The target was an enoyl-CoA hydratase from Actinomycetes, and the sequence used may represent one domain of the protein.

Target sequence: MSYDDLAGLRVLVKNGVATVTLDHPPLNLMDGVLLPSLRGFVNRVRHDADVRVVVFDSADPEFFSAHGDMRYLTDPEALPAATAAAIAAAPEVPVPDDINILEALSSEVRGLPQVTIGKIAGFARGAGNEFLMYLDMRFAAIGRSGQAQPEARMAILPGGGGTVNMARLMGRERALELLLGGELVGAELAERYGLINRALPADEIDDFVDRLARRIAGLRPEVVAAIKSTVENITPKIPQEAYAVENTYLYSLFTEDMVASAHRQLAAGVQTREGERDLESILDRLASS

The site was a patch of helices and loops, with aromatic and aliphatic side chains bordered by acidic ones. The starting design was a helical minibinder of 86 residues.

Starting sequence: MTVKEIAEKLEEIIKSSYSFNRTAREVAFLGLHTYPAIDKVKDKEKVKELYEKIKALQKKQLNMKTAEEYKKELRKVVKAFKEYLA

Backbone model:
Amino acid sequence: MSYDDLAGLRVLVKNGVATVTLDHPPLNLMDGVLLPSLRGFVNRVRHDADVRVVVFDSADPEFFSAHGDMRYLTDPEALPAATAAAIAAAPEVPVPDDINILEALSSEVRGLPQVTIGKIAGFARGAGNEFLMYLDMRFAAIGRSGQAQPEARMAILPGGGGTVNMARLMGRERALELLLGGELVGAELAERYGLINRALPADEIDDFVDRLARRIAGLRPEVVAAIKSTVENITPKIPQEAYAVENTYLYSLFTEDMVASAHRQLAAGVQTREGERDLESILDRLASS
Amino acid sequence: MTVKEIAEKLEEIIKSSYSFNRTAREVAFLGLHTYPAIDKVKDKEKVKELYEKIKALQKKQLNMKTAEEYKKELRKVVKAFKEYLA
């Protein structure tokens, strides 16, 4: 099965492991190119018997995925167009009309027969971090990684399942701290809070994930399926109604003030490489203005 | 997007079989079109009043549970648009 047509992704399949490298300069934004390609990959790979494990990483030395495209907030045509492109990327897979395309993608990733692994050696915020939360497991490089949901500081909430998934992963108290505070958390705190499986030395993470992926790819598919099904049975999927509630609140926050805030953030350097290195300082400055 | 085009889109939503959440989403997306478009219309004060009705409806949605409840209020907004366009 070929994956060479998926813009912004490099896919290498070797020994039952598909390494999916995000390569969508400048920042791997979850935009109208990358989002459809990821959905297309996920719904194609589920039928690929040669792929047993999927590892997501990034070609960018600083970013896994900076976040969703800020034009979703400032250009009223951008999010509908990206949604339509993501639907068209897997037209045989229905999207329930009471959830959005990112929340549908969360369920589609969790439903994969393959084992999915996130390898985090750069920053992932907003929709970029939401995608990581859809995966079976996550590993992050100490001193290199950072994860955040900054949406509250942008006058919205994480609408791609990040509000619900954060609470599922770490419970009410820690989720509220990170969701309302918007902190960019490093690998060690992410591990302590349960956002990732393991924080690893930056010079060890590649080998660790590669060995783990190869080991899992060597397991009999029916054993993997039995384990995933047994675990899923005691740890139920997020119900569609929980995503629907998230949507209701998200769209209530699509206000004129939110749009004005998004414009000020872009003008201050959000969605530039320099600005994204320390997005939190930009948001601090705008809050004191 | 023009006032007439916004009214036509709102009527499409009313006629749809969309769920409550889809209805709210589509109205929110149309709301985003109203913010930049206000500067392009000659009768700004009357158009601003129409667009404020969309904003008011978006706030009210948190007290609703069904698409039909939402569409009942949306029909009042469309009526106001049609009266302006007449």
């Amino acid at each position: 099965m070929s994956y060479d047509d998926l813009a912004g992704l490099r896919v290498l399949v070797k020994n039952g492991v598909a390494t999916v490298t995000l390569d969508h300069p400048p920042l791997n934004l979850m935009d109208g190119v990358l989002l459809p390609s990821l959905r297309g990959f996920v719904n194609r790979v589920r039928h690929d018997a040669d792929v047993r494990v999927v590892v997501f990483d990034s070609a960018d030395p600083e970013f896994f995925s900076a976040h969703g495209d800020m034009r979703y907030l400032t250009d009223p045509e951008a999010l509908p167009a990206a949604t339509a492109a993501a639907i068209a990327a897997a037209p045989e897979v229905p999207v329930p009309d009471d959830i959005n395309i990112l929340e549908a993608l969360s369920s589609e990733v969790r439903g994969l027969p393959q084992v999915t692994i996130g390898k985090i050696a750069g920053f992932a915020r907003g929709a970029g971090n939401e995608f990581l939360m859809y995966l079976d497991m996550r590993f992050a490089a100490i001193g290199r990684s950072g994860q955040a949901q900054p949406e509250a500081r942008m006058a919205i909430l994480p609408g791609g399942g990040g509000t619900v998934n954060m609470a599922r992963l770490m419970g009410r108290e820690r989720a509220l701290e990170l969701l309302l505070g918007g902190e960019l958390v490093g690998a060690e705190l992410a591990e302590r809070y349960g956002l990732i499986n393991r924080a690893l030395p930056a010079d060890e993470i590649d080998d660790f994930v590669d060995r783990l992926a190869r080991r899992i790819a060597g397991l009999r598919p029916e054993v993997v399926a039995a384990i995933k099904s047994t675990v899923e049975n005691i740890t139920p999927k997020i119900p569609q109604e929980a995503y629907a509630v998230e949507n209701t609140y998200l769209y209530s926050l699509f206000t004129e003030d939110m749009v004005a805030s998004a414009h000020r953030q872009l003008a201050a350097g959000v969605q530039t490489r320099e600005g994204e290195r320390d997005l939190e300082s930009i948001l601090d400055r705008l809050a004191s203005s | 997007m023009t006032v007439k085009e916004i009214a036509e889109k709102l009527e499409e939503i009313i006629k749809s079989s969309y769920s409550f959440n889809r209805t709210a989403r589509e109205v929110a997306f149309l709301g985003l079109h109203t913010y930049p478009a206000i500067d392009k219309v000659k009768d700004k004060e009357k158009v601003k009043e129409l667009y404020e009705k969309i904003k008011a409806l978006q706030k009210k949605q948190l007290n609703m549970k069904t698409a039909e409840e939402y569409k009942k209020e949306l029909r009042k907004v469309v009526k106001a648009f049609k009266e302006y366009l007449a």

All structures and binding effects described here were predicted by computation, and none was measured.

In the starting model, the binder's second helix supplied much of the interface. Near its beginning, binder N21, R22 and R25, together with S19 in the preceding loop, met the target loop from D97 to I99. Farther along, binder A28, F29, L32 and H33 covered a surface formed by target P76, E77, L79, P80, Y251 and F254, while binder Y35 reached target T255, E256 and V259. From the third helix, binder K55, Q58, Q61 and L62 contacted the stretch between target T248 and E256. Each candidate was made from, and compared with, the current lead, which at first was this starting design.

## Candidate 1: position 24

Substituting A to E at position 24 gave a large predicted loss. In the binder's second helix, A24 had only grazed target Y251. With glutamate there, the binder could not be placed reliably, so no new contacts could be read. A plausible inference was that this position had little room for a longer side chain, especially a charged one that needs water around it. The substitution was dropped.

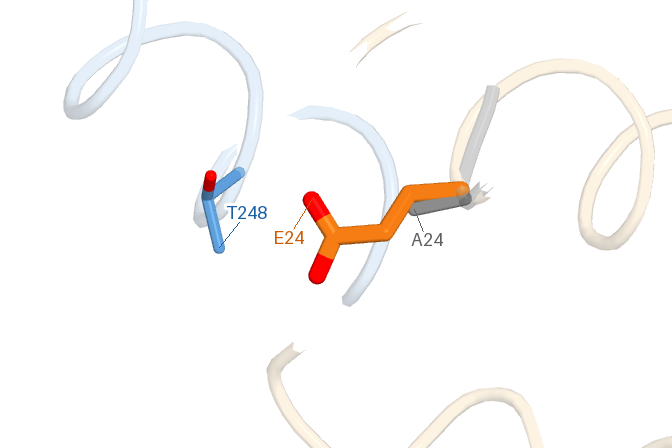
A to E at binder position 24 is shown near target T248, with the variant laid onto the earlier design's pose, the old side chain in gray, the new one in orange and the target in blue. Dashes in these pictures mark polar contacts in a single prediction; the text goes by what most predictions agree on, which may be fewer bonds.

## Candidate 2: positions 29 and 62

F to G at position 29, together with L to A at position 62, came out far behind in the prediction. Binder F29, in the second helix, had rested against target L79, P80 and F254, and binder L62, in the third, against target Y249 and S252. No dependable model of the new complex emerged. Both substitutions removed nonpolar surface, and glycine also tends to destabilize helices, but their shares of the loss could not be separated. Neither was kept.

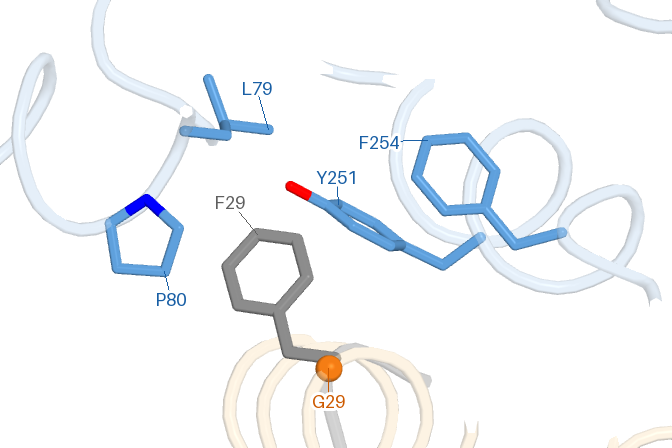
F to G at binder position 29 is shown with target L79, P80, Y251 and F254.

## Candidate 3: position 22

With R to N at position 22, predicted affinity decreased sharply. Binder R22, early in the second helix, had lain against target D97, whereas the variant's position on the target was uncertain. Asparagine is shorter and neutral, so it may have lacked both the reach to that loop and a general attraction to its acidic residues, although the arginine had shown no salt bridge. The starting design remained the current lead.

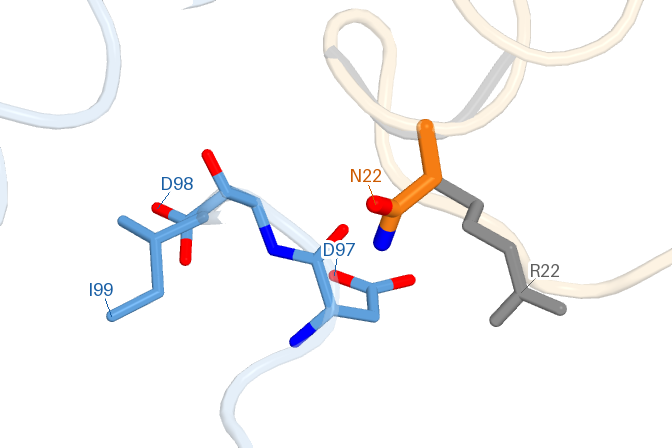
R to N at binder position 22 appears with target D97, D98 and I99, with the variant superimposed on the earlier design's pose.

## Candidate 4: positions 18 and 32

The candidate carrying Y to E at position 18 and L to V at position 32 was predicted to bind much more weakly. Binder Y18, in a loop, had brushed target D97, and E18 made no lasting contact. In the second helix, L32 had spanned target P76 and F254, while V32 kept F254 and exchanged P76 for T255 and V259.

Elsewhere, binder S19 lost its hydrogen bonds to target D97, and binder F29 lost target P80. New hydrogen bonds from binder N21 to the backbone of target D98 and A244 did not compensate. The added negative charge may have unsettled the binder loop beside D97, though the shorter valine could also have contributed. Both substitutions were discarded.

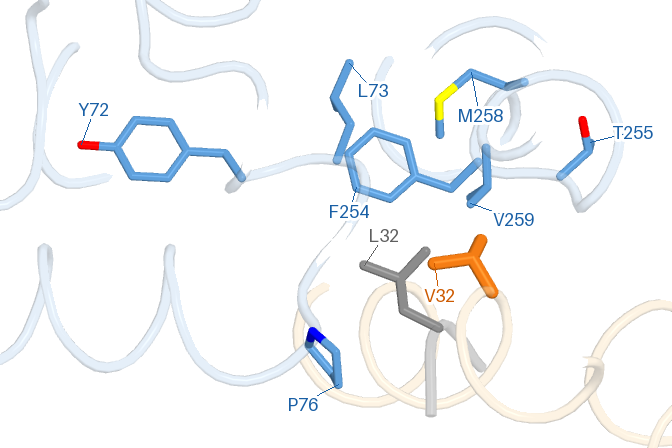
The close-up shows L to V at binder position 32 among target residues including P76, F254, T255 and V259.

## Candidate 5: position 28

A large predicted loss followed from A to E at position 28. Binder A28, midway along the second helix, had sat against the rings of target Y251 and F254. The variant yielded no trustworthy binding geometry. Burying a carboxylate against aromatic rings strips it of water without offering a charged partner, which probably explained the result. The current lead kept its alanine.

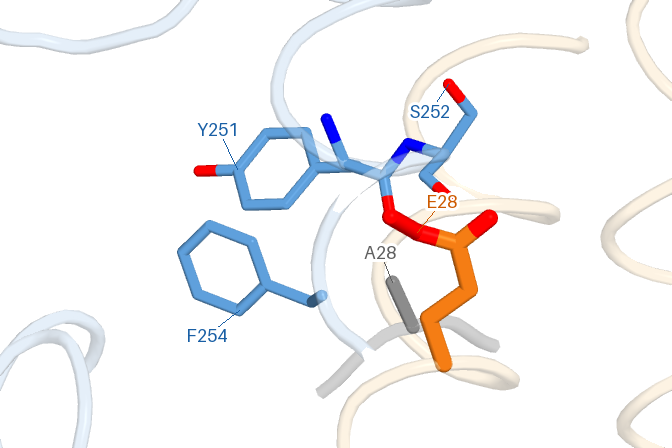
A to E at binder position 28 is drawn with target Y251, S252 and F254.

## Candidate 6: positions 29 and 35

Combining F to V at position 29 with Y to R at position 35 produced what was expected to be a weaker binder. Both positions lay in the binder's second helix. V29 no longer held the contacts with target L79, P80 and F254, and R35 touched target E256 without a salt bridge, giving up the tyrosine's contacts with T255 and V259. Binder L32 picked up those target residues, but binder H33 lost target E77. Reduced aromatic coverage was a likely cause, though it could not be assigned to either position alone. The pair was not carried forward.

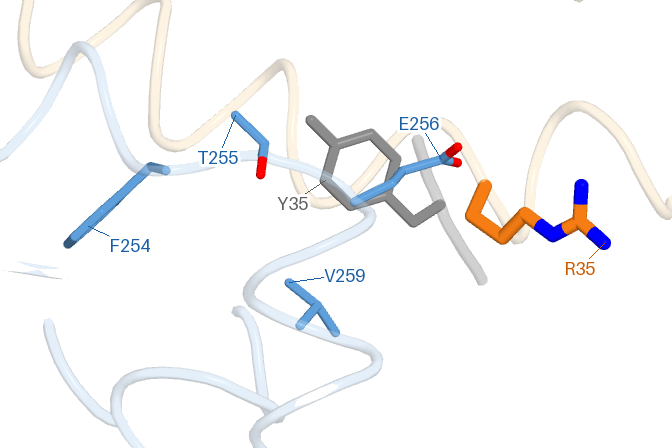
Y to R at binder position 35 is shown alongside target F254, T255, E256 and V259.

## Candidate 7: positions 22 and 29

R to K at position 22 and F to A at position 29 together decreased predicted affinity greatly. The complex was too uncertain to show what replaced the old contacts. Lysine preserved the positive charge that had lain beside target D97 but lacked arginine's flat guanidinium group, while alanine removed the ring that had covered target L79, P80 and F254. The result fitted the earlier losses involving binder F29, without clearing the lysine. The current lead was unchanged.

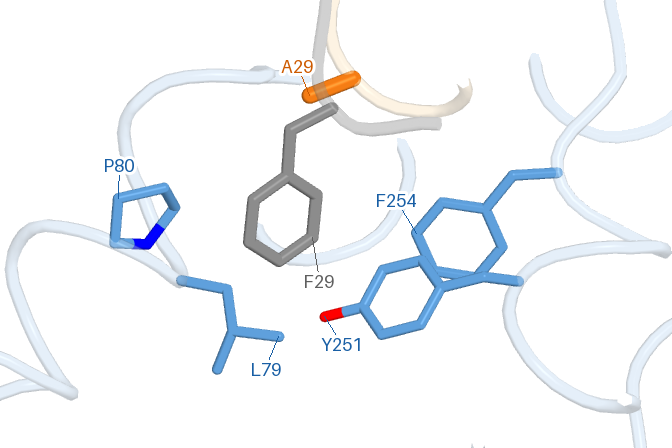
F to A at binder position 29 appears with target L79, P80, Y251 and F254.

## Candidate 8: positions 10 and 62

The prediction put L to M at position 10, paired with L to K at position 62, far behind the current lead. Binder L10, in the first helix, had no persistent contact with the target, whereas binder L62 had leaned on target Y249 and S252. The variant had no well-defined placement. A charged lysine may have suited that surface poorly, but an effect of methionine on the binder's own fold could not be excluded. Both were set aside.

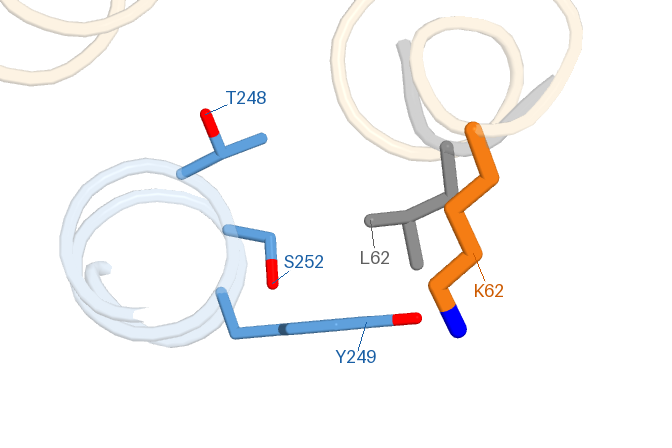
The close-up shows L to K at binder position 62 with target T248, Y249 and S252.

## Candidate 9: position 36

With P to K at position 36, predicted affinity increased. The proline, late in the binder's second helix, had made no stable target contact. K36 formed a salt bridge with target D75 and lay against target P76. Binder F29 also reached P76, binder L32 reached target T255, and binder R25 added a hydrogen bond to the backbone of target D97. In exchange, binder A28 lost target F254, binder Y35 lost target T255, and binder Q61 lost its hydrogen bond to target T248.

Lysine plausibly helped by offering both a charged tip for the aspartate and a nonpolar stem for the target's proline. Removing the binder's proline may also have relaxed the helix. This candidate became the current lead.

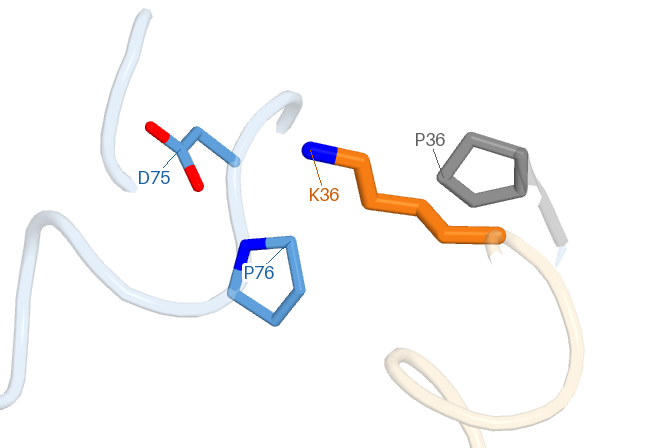
P to K at binder position 36 is drawn with target D75 and P76.

## Candidate 10: positions 17 and 24

After S to D at position 17 and A to E at position 24, the design was expected to be a far weaker binder. Binder S17, in a loop, had no sustained target contact, and binder A24 still only skimmed target Y251. The new complex could not be modelled with confidence. E24 alone had caused a large predicted loss in candidate 1, making it the likelier cause, while the effect of D17 stayed unknown. Candidate 9 remained the current lead.

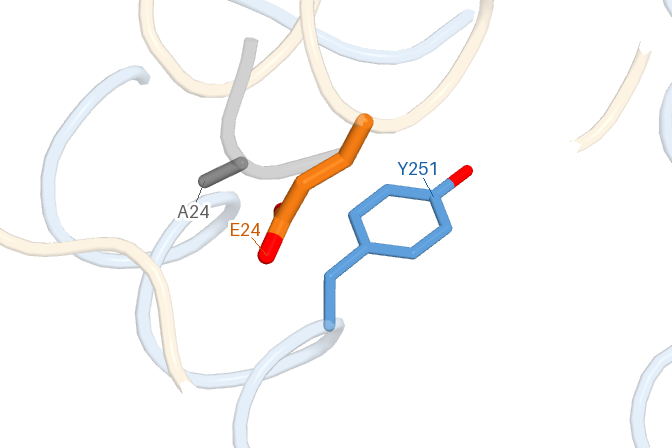
A to E at binder position 24 is shown beside target Y251.

## Candidate 11: positions 28 and 33

A to V at position 28 and H to Y at position 33 together gave a predicted gain. Both residues, in the binder's second helix, kept their partners: V28 met target Y251, and Y33 met target P76 and E77. Binder Q58 drew against target S252 and hydrogen-bonded to its backbone, while binder Y35 lost target V259. Valine may have filled the space beside the aromatic ring better than alanine, without the charge that glutamate had brought. The contacts did not reveal which substitution mattered, and both passed into the new current lead.

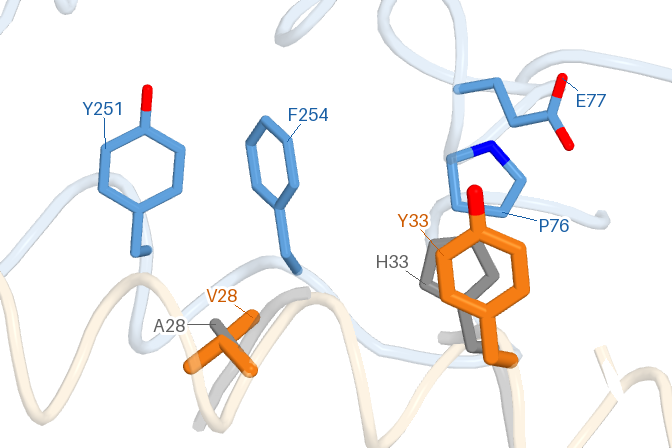
H to Y at binder position 33 and A to V at position 28 appear with target P76, E77, Y251 and F254.

## Candidate 12: positions 28 and 29

With V to F at position 28 and F to T at position 29, predicted affinity decreased steeply. In the current lead, binder V28 touched target Y251, and binder F29 was nestled among target P76, L79, P80, Y251 and F254. The variant gave no credible arrangement on the target. Phenylalanine may have been too bulky at position 28, threonine too small and polar at position 29, or both. A ring on the neighbouring residue, which points in a different direction around the helix, apparently could not stand in for F29. Neither substitution was retained.

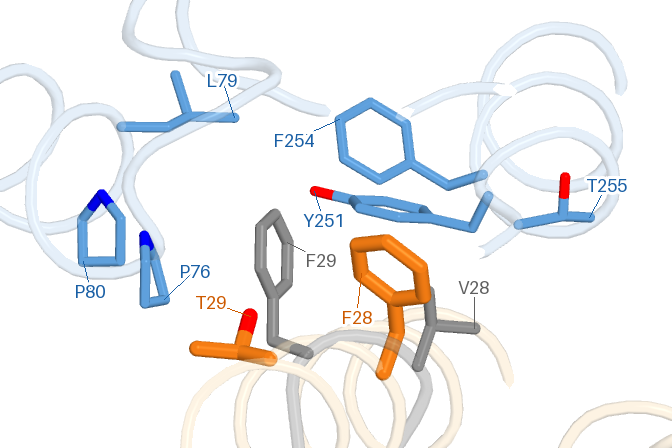
F to T at binder position 29 and V to F at position 28 are drawn with target P76, L79, P80, Y251, F254 and T255.

## Candidate 13: positions 33 and 55

Y to H at position 33, combined with K to R at position 55, came out ahead in the prediction. The restored histidine contacted target P76 and E77, as the tyrosine had. In the binder's third helix, R55 kept the salt bridge to target E256 but now lay along target T255 instead of against E256. Binder S19 also gained a hydrogen bond to the backbone of target D97. Arginine's longer, broader side chain may have fitted this acidic edge better, although neither substitution was tested alone. The candidate became the current lead with both.

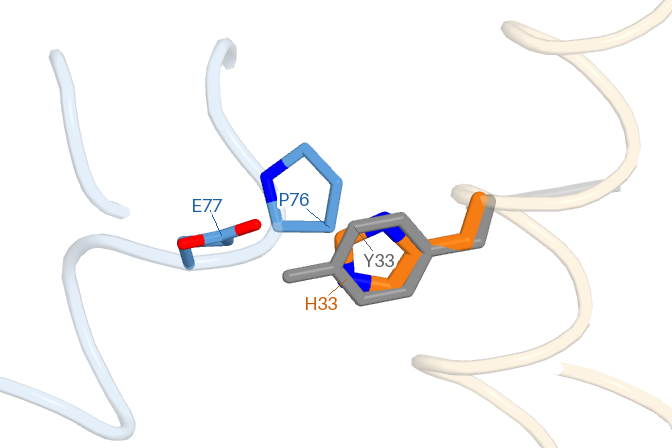
The close-up shows Y to H at binder position 33 with target P76 and E77.

## Candidate 14: position 55

With R to S at position 55, the design was predicted to bind more weakly. Binder S55 made no consistent target contact, so the salt bridge to target E256 and the contact with T255 disappeared. Nearby, binder Y51 lost a hydrogen bond to the backbone of E256, and binder Q58 no longer rested against target S252. This suggested that a long, positive side chain both engaged E256 and steadied its neighbours in the third helix. The arginine was kept.

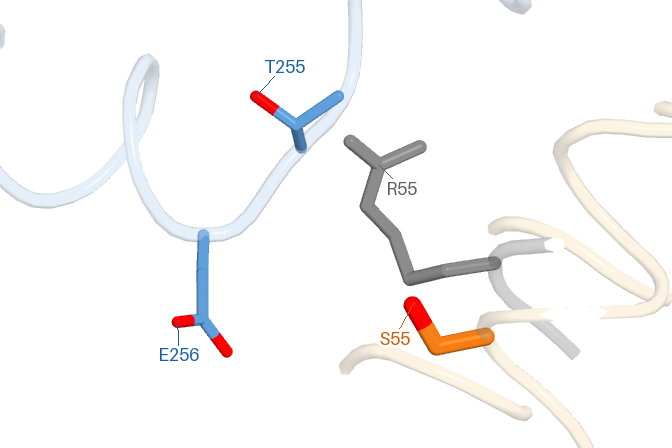
R to S at binder position 55 is shown with target T255 and E256.

## Final design

Candidate 13 was the best design overall and was predicted to bind far more tightly than the start. It carried A to V at position 28, P to K at position 36 and K to R at position 55.

Final sequence: MTVKEIAEKLEEIIKSSYSFNRTAREVVFLGLHTYKAIDKVKDKEKVKELYEKIRALQKKQLNMKTAEEYKKELRKVVKAFKEYLA

Its interface was modelled with confidence. Binder V28 touched both target Y251 and F254. Binder K36 still lay against target P76, but the salt bridge to D75 seen in candidate 9 was absent.

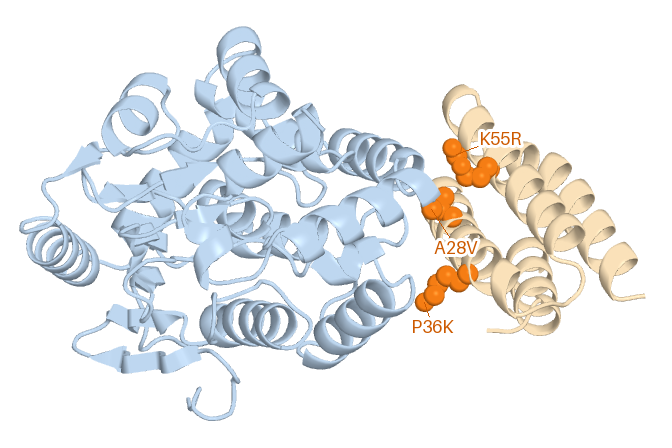
The whole final complex is shown with the target in pale blue, the binder in pale orange and the side chains that differ from the start as orange spheres.

## What the predictions favored

The predictions favored a nonpolar helix face over target P76, L79, P80, Y251 and F254. Binder F29 was central to it: every candidate that replaced it fell behind, though each also carried another substitution. Beside it, the favored designs had a small nonpolar residue at position 28, alanine at 24 and leucine at 32, with either histidine or tyrosine at 33. Binder L62 extended the nonpolar contact to target Y249.

Around this core, the predictions favored long, positive binder side chains near the target's acidic residues: R22 by D97, lysine rather than proline at position 36 by D75 and P76, and arginine or lysine at position 55 by E256. Binder S19, N21, R25, Y51 and Q58 supplied hydrogen bonds, largely to the target backbone, but were never varied.

The clearest things to avoid were glutamate at binder position 24 or 28 and a short, neutral side chain at position 22 or 55, since each gave a predicted loss on its own. Paired substitutions argued more tentatively against a bulky ring at position 28 and against replacing binder L32, Y35 or L62.